Mutating a nanobody against an HTH hxlR-type protein

The target is an HTH hxlR-type domain-containing protein from Actinomycetes.

Target sequence: MTRSRAHDPNVCGVTAAIAVIDGKWKTGVLWLLESGPQRPGELRRKLPGLSEKVLTQALREMVEDGLVHREVHDVLPLKTVYSLTDFGRELSELLGPLSDWGHRRLERLAAS

Starting nanobody, numbered sequentially like the target: EVQLVESGGGVVQPGGSLRLSCAASGFDVEYSDLYWYRQAAGIERELIASIDTFGIILYVDSVKGRFTISRDNSENTMYLQMNSLRAEDTGLYYCAKYNMDAPNDDENPRYNRYWGQGTLVTVSS

Co-folded model of the target and the binder:
Amino acid sequence: MTRSRAHDPNVCGVTAAIAVIDGKWKTGVLWLLESGPQRPGELRRKLPGLSEKVLTQALREMVEDGLVHREVHDVLPLKTVYSLTDFGRELSELLGPLSDWGHRRLERLAAS
Amino acid sequence: EVQLVESGGGVVQPGGSLRLSCAASGFDVEYSDLYWYRQAAGIERELIASIDTFGIILYVDSVKGRFTISRDNSENTMYLQMNSLRAEDTGLYYCAKYNMDAPNDDENPRYNRYWGQGTLVTVSS
Repeated sequence: MTRSRAHDPNVCGVTAAIAVIDGKWKTGVLWLLESGPQRPGELRRKLPGLSEKVLTQALREMVEDGLVHREVHDVLPLKTVYSLTDFGRELSELLGPLSDWGHRRLERLAAS
Repeated sequence: EVQLVESGGGVVQPGGSLRLSCAASGFDVEYSDLYWYRQAAGIERELIASIDTFGIILYVDSVKGRFTISRDNSENTMYLQMNSLRAEDTGLYYCAKYNMDAPNDDENPRYNRYWGQGTLVTVSS
């Protein structure tokens, strides 16, 4: 199943970038993975309120979008580890300045 | 509450077939890593098959080509089709689910799984 098939894929790059971080949890996952590879239970414990289903859905989408790499150690017992791809790290770095801008917006709203 | 209920075990002759079912509740089989284990008398439970959240399936060599793991998300059930059964396949068969809430560093799958009660498979002539 293609994601958002109804919309024109030739939309500007900003719209394409926003589409891959759409949702409550994906920016948090990106942030956590900046510090290195993590197992899914580790991610869940660091994101309070995140259900197993929602985390699994988010990770599946992020792997499909090329932001996250899923490594399965083919030894018994199985281990699954998630890490950022180069492409995912590029996106994560771009979110820093965006977050700074967002904090300034929040300060402006509070000063009103 | 997470629950797993195995069924389909029984007595079968060598070369025969059985299909085991693992009915799940309290979680969706689509979004979980799932396993089949078996336990012969006097030995530790052993992993024999797994299916992960990406649909990647692994088997131990002793069952590869004879056993097939699958899941039906609409029925919230996992299956193990066992063909060409041998006397050495006799044992108690368990389905299991990865316990994502267990400490991440606990590498012992015996303790970081939710387990069913088991269903007995006996292969005898």

All structures and outcomes here come from computation, and none was measured in an experiment.

What happens when the starting nanobody, our template, takes the mutations Y31D and D101K? Predicted binding is weaker. In CDR1, Y31 lies against the target's K53, T56, Q57 and R60 and hydrogen-bonds to Q57; aspartate trades this for salt bridges to K53 and R60. In CDR3, K101 turns a salt bridge with the target's R44 into a meeting of like charges.

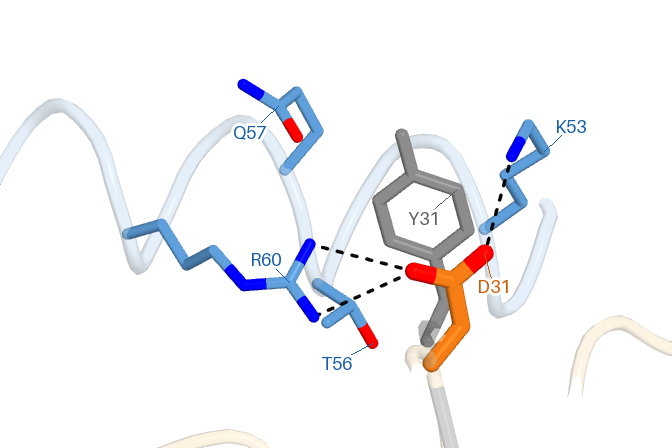
Y31D is shown with the old side chain gray, the new one orange and target residues K53, T56, Q57 and R60 blue. Dashes in these pictures mark polar contacts in a single prediction; the discussion ignores those that don't recur across predictions.

How do Y98D and N104Y fare in CDR3? Computed binding is about the same, so the template stays. Position 98 only grazes the target either way. N104 hydrogen-bonds to the target's E42 and rests on E42 and R45, while the tyrosine finds no lasting partner, so those contacts seem dispensable.

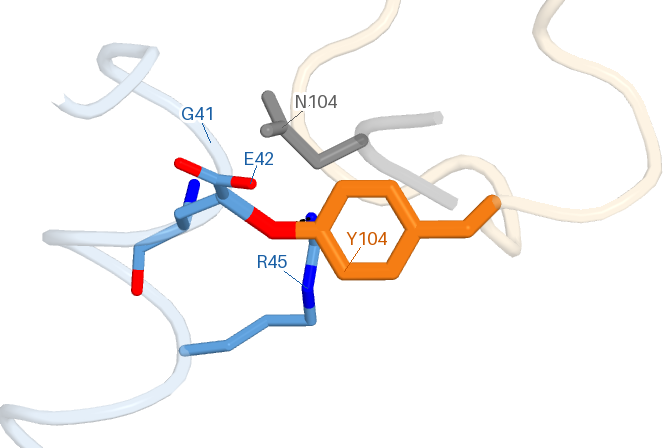
N104Y near target G41, E42 and R45, with the old binder laid onto the new pose.

What about D28K with T53E? Predicted affinity falls. K28 gives up aspartate's salt bridge to the target's K53. In CDR2, E53 keeps threonine's contacts and adds bonds to the target's R70 and Y82, but these gains do not carry the pair.

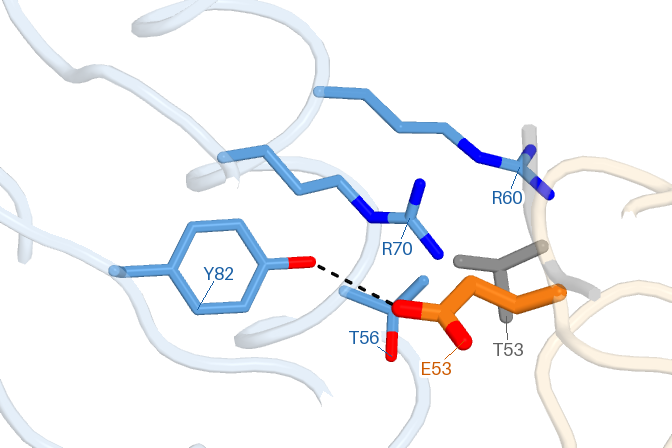
T53E beside target T56, R60, R70 and Y82.

What do S50L and T53S do in CDR2? This design is predicted to bind better and becomes the template. S50 hardly reaches the target's L78, whereas leucine settles against both L76 and L78, a plausible hydrophobic match for that loop. S53 loses threonine's packing on the target's T56 but keeps the backbone hydrogen bond to R60.

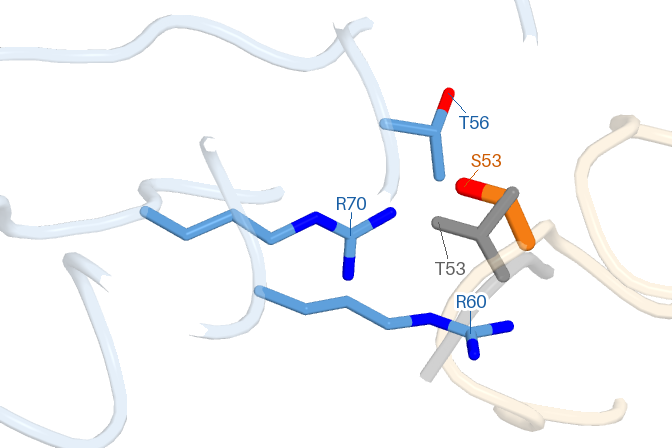
T53S beside target T56, R60 and R70.

Does adding Y98G and A102I matter? Predicted affinity holds about level, and neither is kept. Glycine removes a marginal contact, and I102 lacks alanine's backbone hydrogen bond to the target's R45, apparently at little cost.

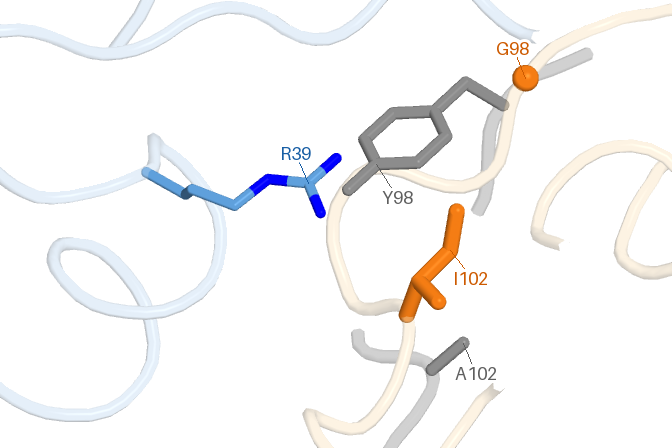
Y98G and A102I with target R39.

Where do Y31L and L50R lead? The modelled interaction gets weaker. L31 still touches the target's K53, T56 and Q57, but loses R60 and tyrosine's hydrogen bonds. R50 leaves the target's L76 and L78, which are unlikely partners for a charge.

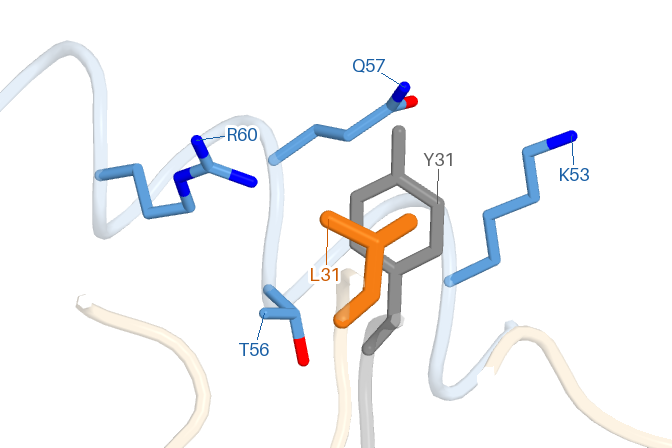
Y31L against target K53, T56, Q57 and R60.

What if the same positions take Y31H and L50Y? Computed binding goes down sharply. The smaller ring of H31 reaches the target's K53 and T56 but no longer Q57 or R60. Y50 holds the target's L78 and lets go of L76, so both sites lose packing.

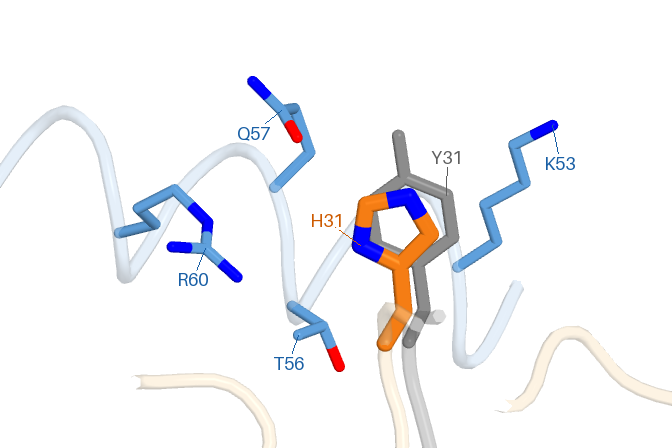
Y31H against target K53, T56, Q57 and R60.

How does the template respond to D28R and L50I? It is predicted to bind worse. I50 keeps the target's L76 and L78 and adds P77. However, R28 forfeits the salt bridge to the target's K53, and the binder's E30 loses its bridge to the target's R60, so lost charge pairing is the likelier cause.

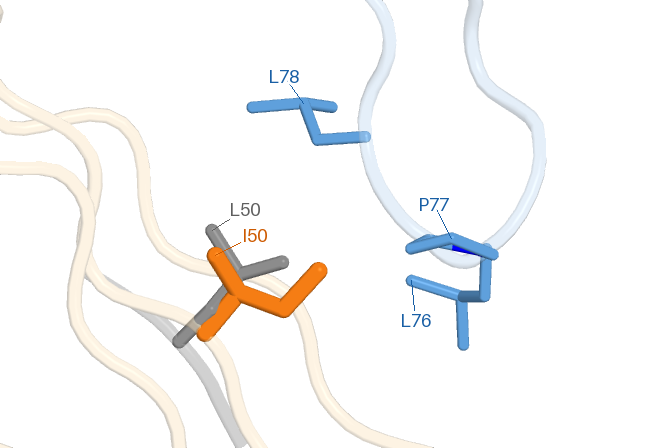
L50I beside target L76, P77 and L78.

What follows from F54Y and D106H? Predicted affinity drops. In CDR2, F54 sits among the target's R60, V63, R70 and Y82, and tyrosine retains only the arginines. Position 106 has no stable contact before or after, which suggests that the added hydroxyl fits poorly.

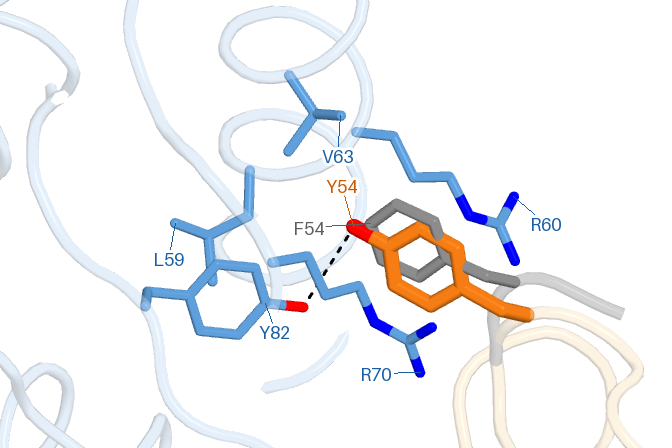
F54Y among target L59, R60, V63, R70 and Y82.

And Y31H together with M100N? Predicted binding is much weaker. H31 again loses the target's Q57 and R60. In CDR3, M100 stretches across the target's P40, G41, R44 and E52, while the shorter, polar asparagine reaches only E52, albeit with a hydrogen bond.

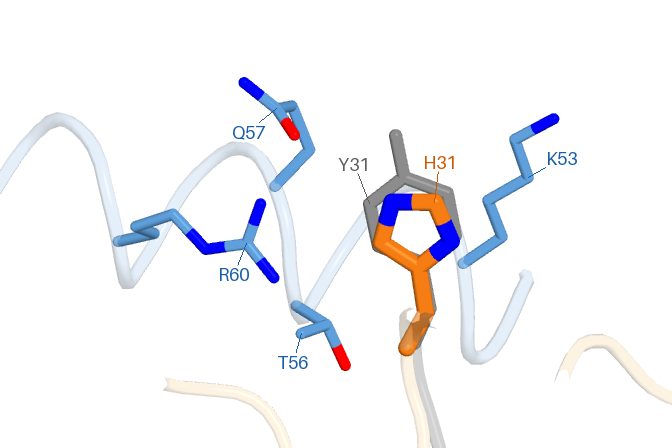
Y31H beside target K53, T56, Q57 and R60.

What happens when F54Y comes with A102R? Computed binding goes down. R102 preserves the backbone hydrogen bond to the target's R45, while Y54 again loses the target's V63 and Y82. The same loss with a different companion mutation strengthens the case against the hydroxyl.

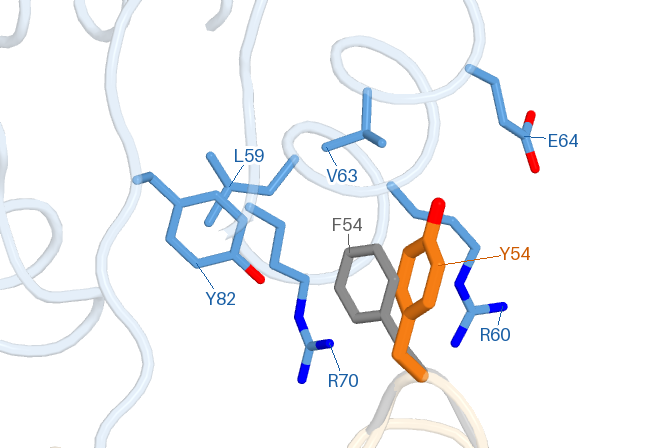
F54Y with target R60, V63, R70 and Y82.

What comes of S53T and L58I? The modelled interaction is essentially unchanged, and the template stands. T53 regains its packing on the target's T56, while I58, also in CDR2, keeps the target's L76 but drops L78. These effects may be small, or may cancel.

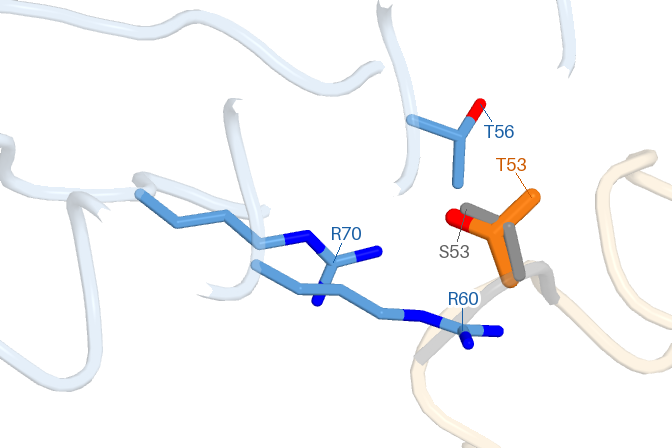
S53T near target T56, R60 and R70.

How about F54Q and D106Y? The design is predicted to bind worse. Of the target residues around F54, glutamine touches only R70, and position 106 remains unengaged. As with tyrosine, a more polar side chain seems a poor substitute for phenylalanine.

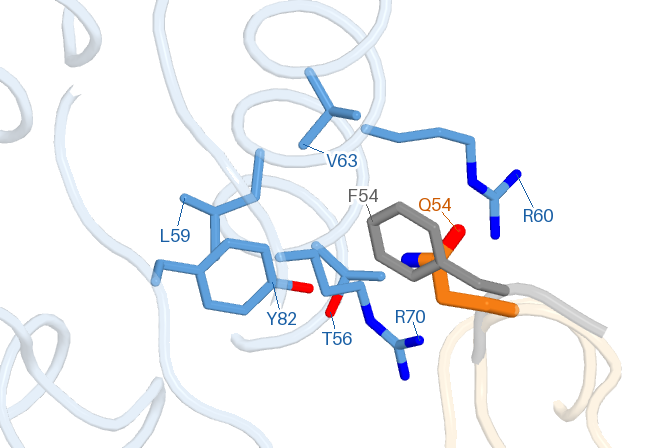
F54Q among target R60, V63, R70 and Y82.

What is the effect of Y31N with L50F? Predicted affinity falls steeply. N31 hydrogen-bonds to the target's R60, but its packing shrinks to T56 alone. F50, like Y50 earlier, keeps the target's L78 without L76, hinting that rings fit this spot less well than leucine.

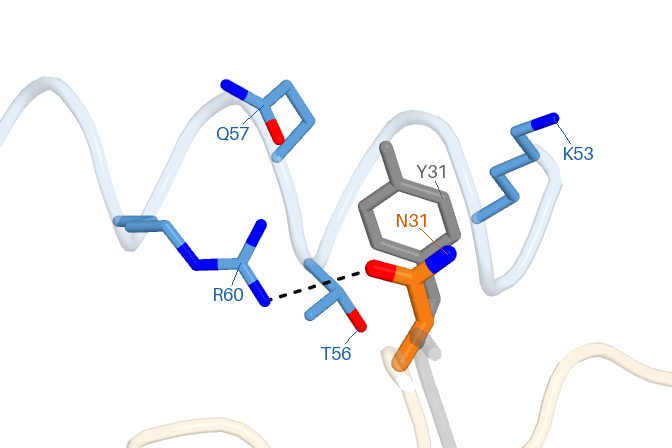
Y31N against target K53, T56, Q57 and R60.

What if L50S is combined with R110Y? The modelled interaction weakens. Serine surrenders leucine's packing on the target's L76 and L78, while position 110 in CDR3 makes no lasting contact in either form. This points to L50 as the likely source of the earlier gain.

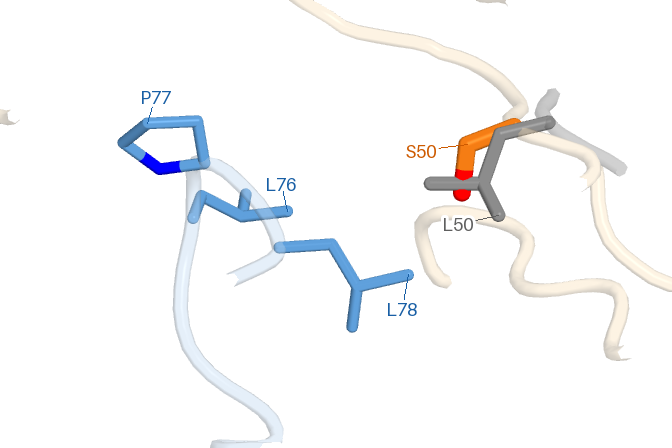
L50S beside target L76, P77 and L78.

How does Y31L do alongside Y59T? Predicted binding is weaker. L31 touches the target's K53, T56 and R60 this time, but misses Q57 and again lacks tyrosine's hydrogen bonds. Y59 in CDR2 only brushes the target's L76, so losing that contact probably matters less.

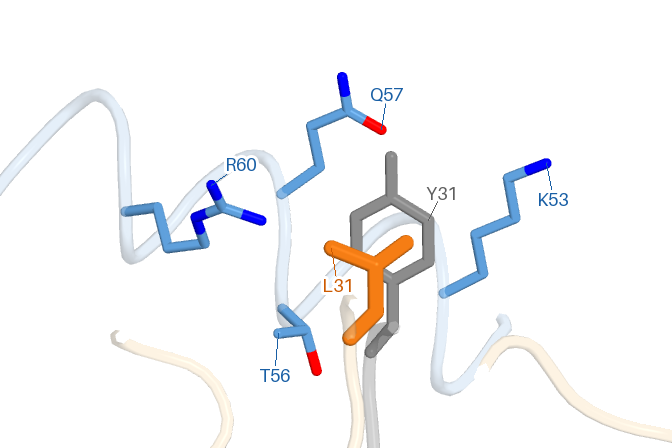
Y31L beside target K53, T56, Q57 and R60.

What do P103E and R113L bring to CDR3? Predicted affinity rises, and this design becomes the template. Where proline has no steady partner, E103 lies against the target's R39 and G41 and hydrogen-bonds to the G41 backbone. L113 offers a nonpolar surface to the target's P77, which arginine scarcely reaches. The binder's Y35 and P109 also engage that loop, and either mutation could be responsible.

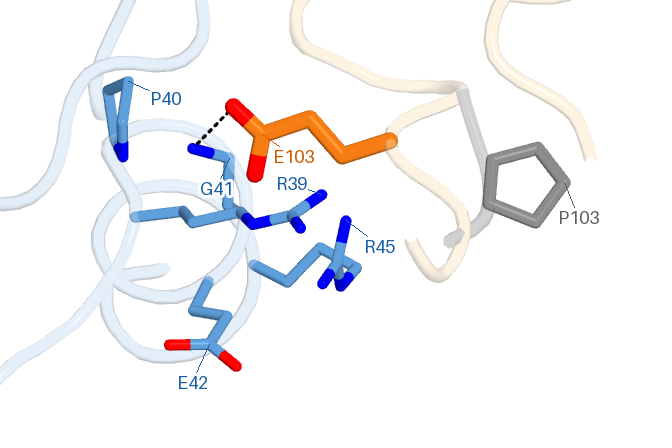
P103E near target R39, P40 and G41, with the old binder laid onto the new pose.

From here, what do S53T and L113Y do? Computed binding goes down. T53 touches the target's T56 but now loses the backbone hydrogen bond to R60. Y113 still meets the target's P77, though the binder's Y35 no longer does, perhaps because the larger ring crowds it.

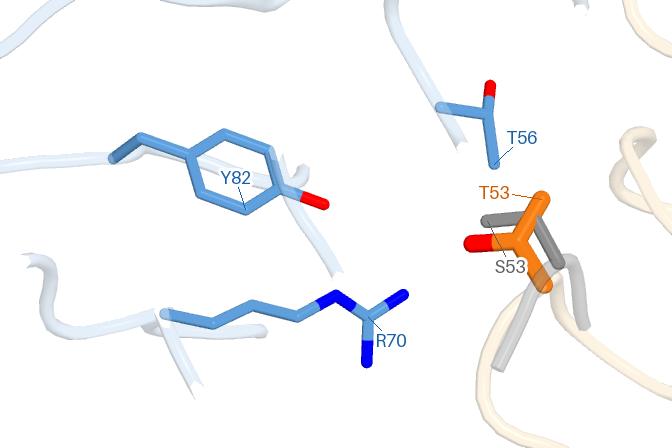
S53T near target T56, R70 and Y82.

What happens with Y98T and N104Y? The modelled interaction gets stronger, and both mutations are kept. Position 98 still only skims the target's E52. N104, whose contact in this template is a backbone hydrogen bond to the target's R39, gives way to a ring that lies against R39, V75, L78 and K79 and hydrogen-bonds to the P77 backbone. The gain comes even though the binder loses the D28 salt bridge and the E103 hydrogen bond. Earlier, with Y98D, the same tyrosine finds no partner, so its value seems to depend on the surrounding sequence.

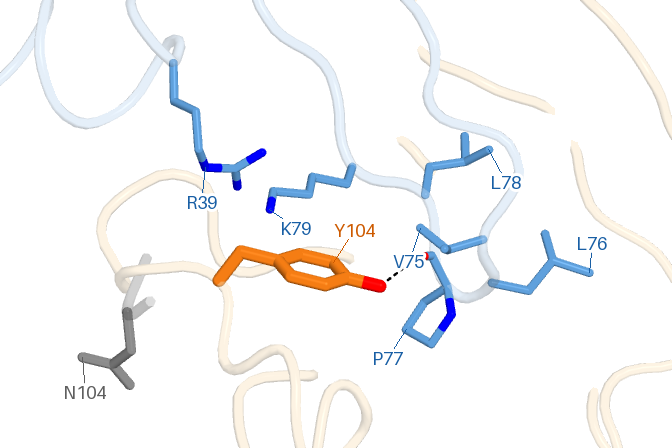
N104Y among target R39, V75, P77, L78 and K79.

This design is the best overall. It carries S50L, T53S, Y98T, P103E, N104Y and R113L, and is predicted to bind far better than the start, with a confidently modelled interface.

Final sequence: EVQLVESGGGVVQPGGSLRLSCAASGFDVEYSDLYWYRQAAGIERELIALIDSFGIILYVDSVKGRFTISRDNSENTMYLQMNSLRAEDTGLYYCAKTNMDAEYDDENPRYNLYWGQGTLVTVSS

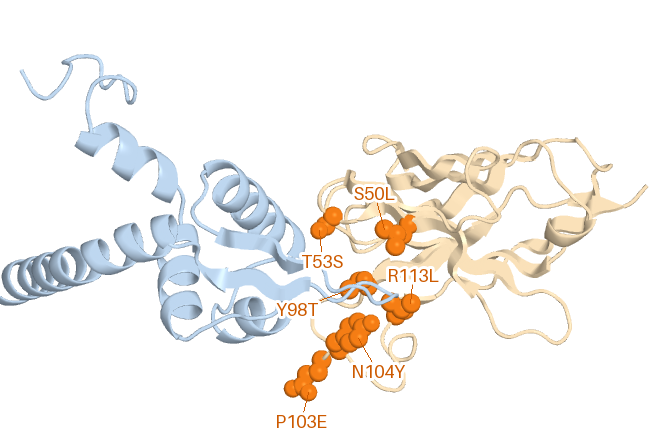
The whole final complex, with the target pale blue, the binder pale orange and side chains that differ from the start as orange spheres.

So what does this target want from a binder? The predictions favor tyrosine at binder position 31, spanning the target's helix from K53 to R60, and phenylalanine at 54, against the target's R60, V63, R70 and Y82. They also favor covering the target's V75 to K79 loop with leucines at binder positions 50 and 113 and, in the final setting, tyrosine at 104. Around these, the best design keeps the long, nonpolar M100 and pairs its E30, D52, K97 and D101 with the target's oppositely charged R60, R70, E52 and R44, respectively.

The predictions disfavor designs with smaller residues at binder position 31, more polar ones at 54 or 100, tiny, charged or aromatic ones at 50, and positive charges at 28 or 101. Because the mutations come in pairs, each of these preferences is an inference, firmest at positions 31 and 54, where several designs agree.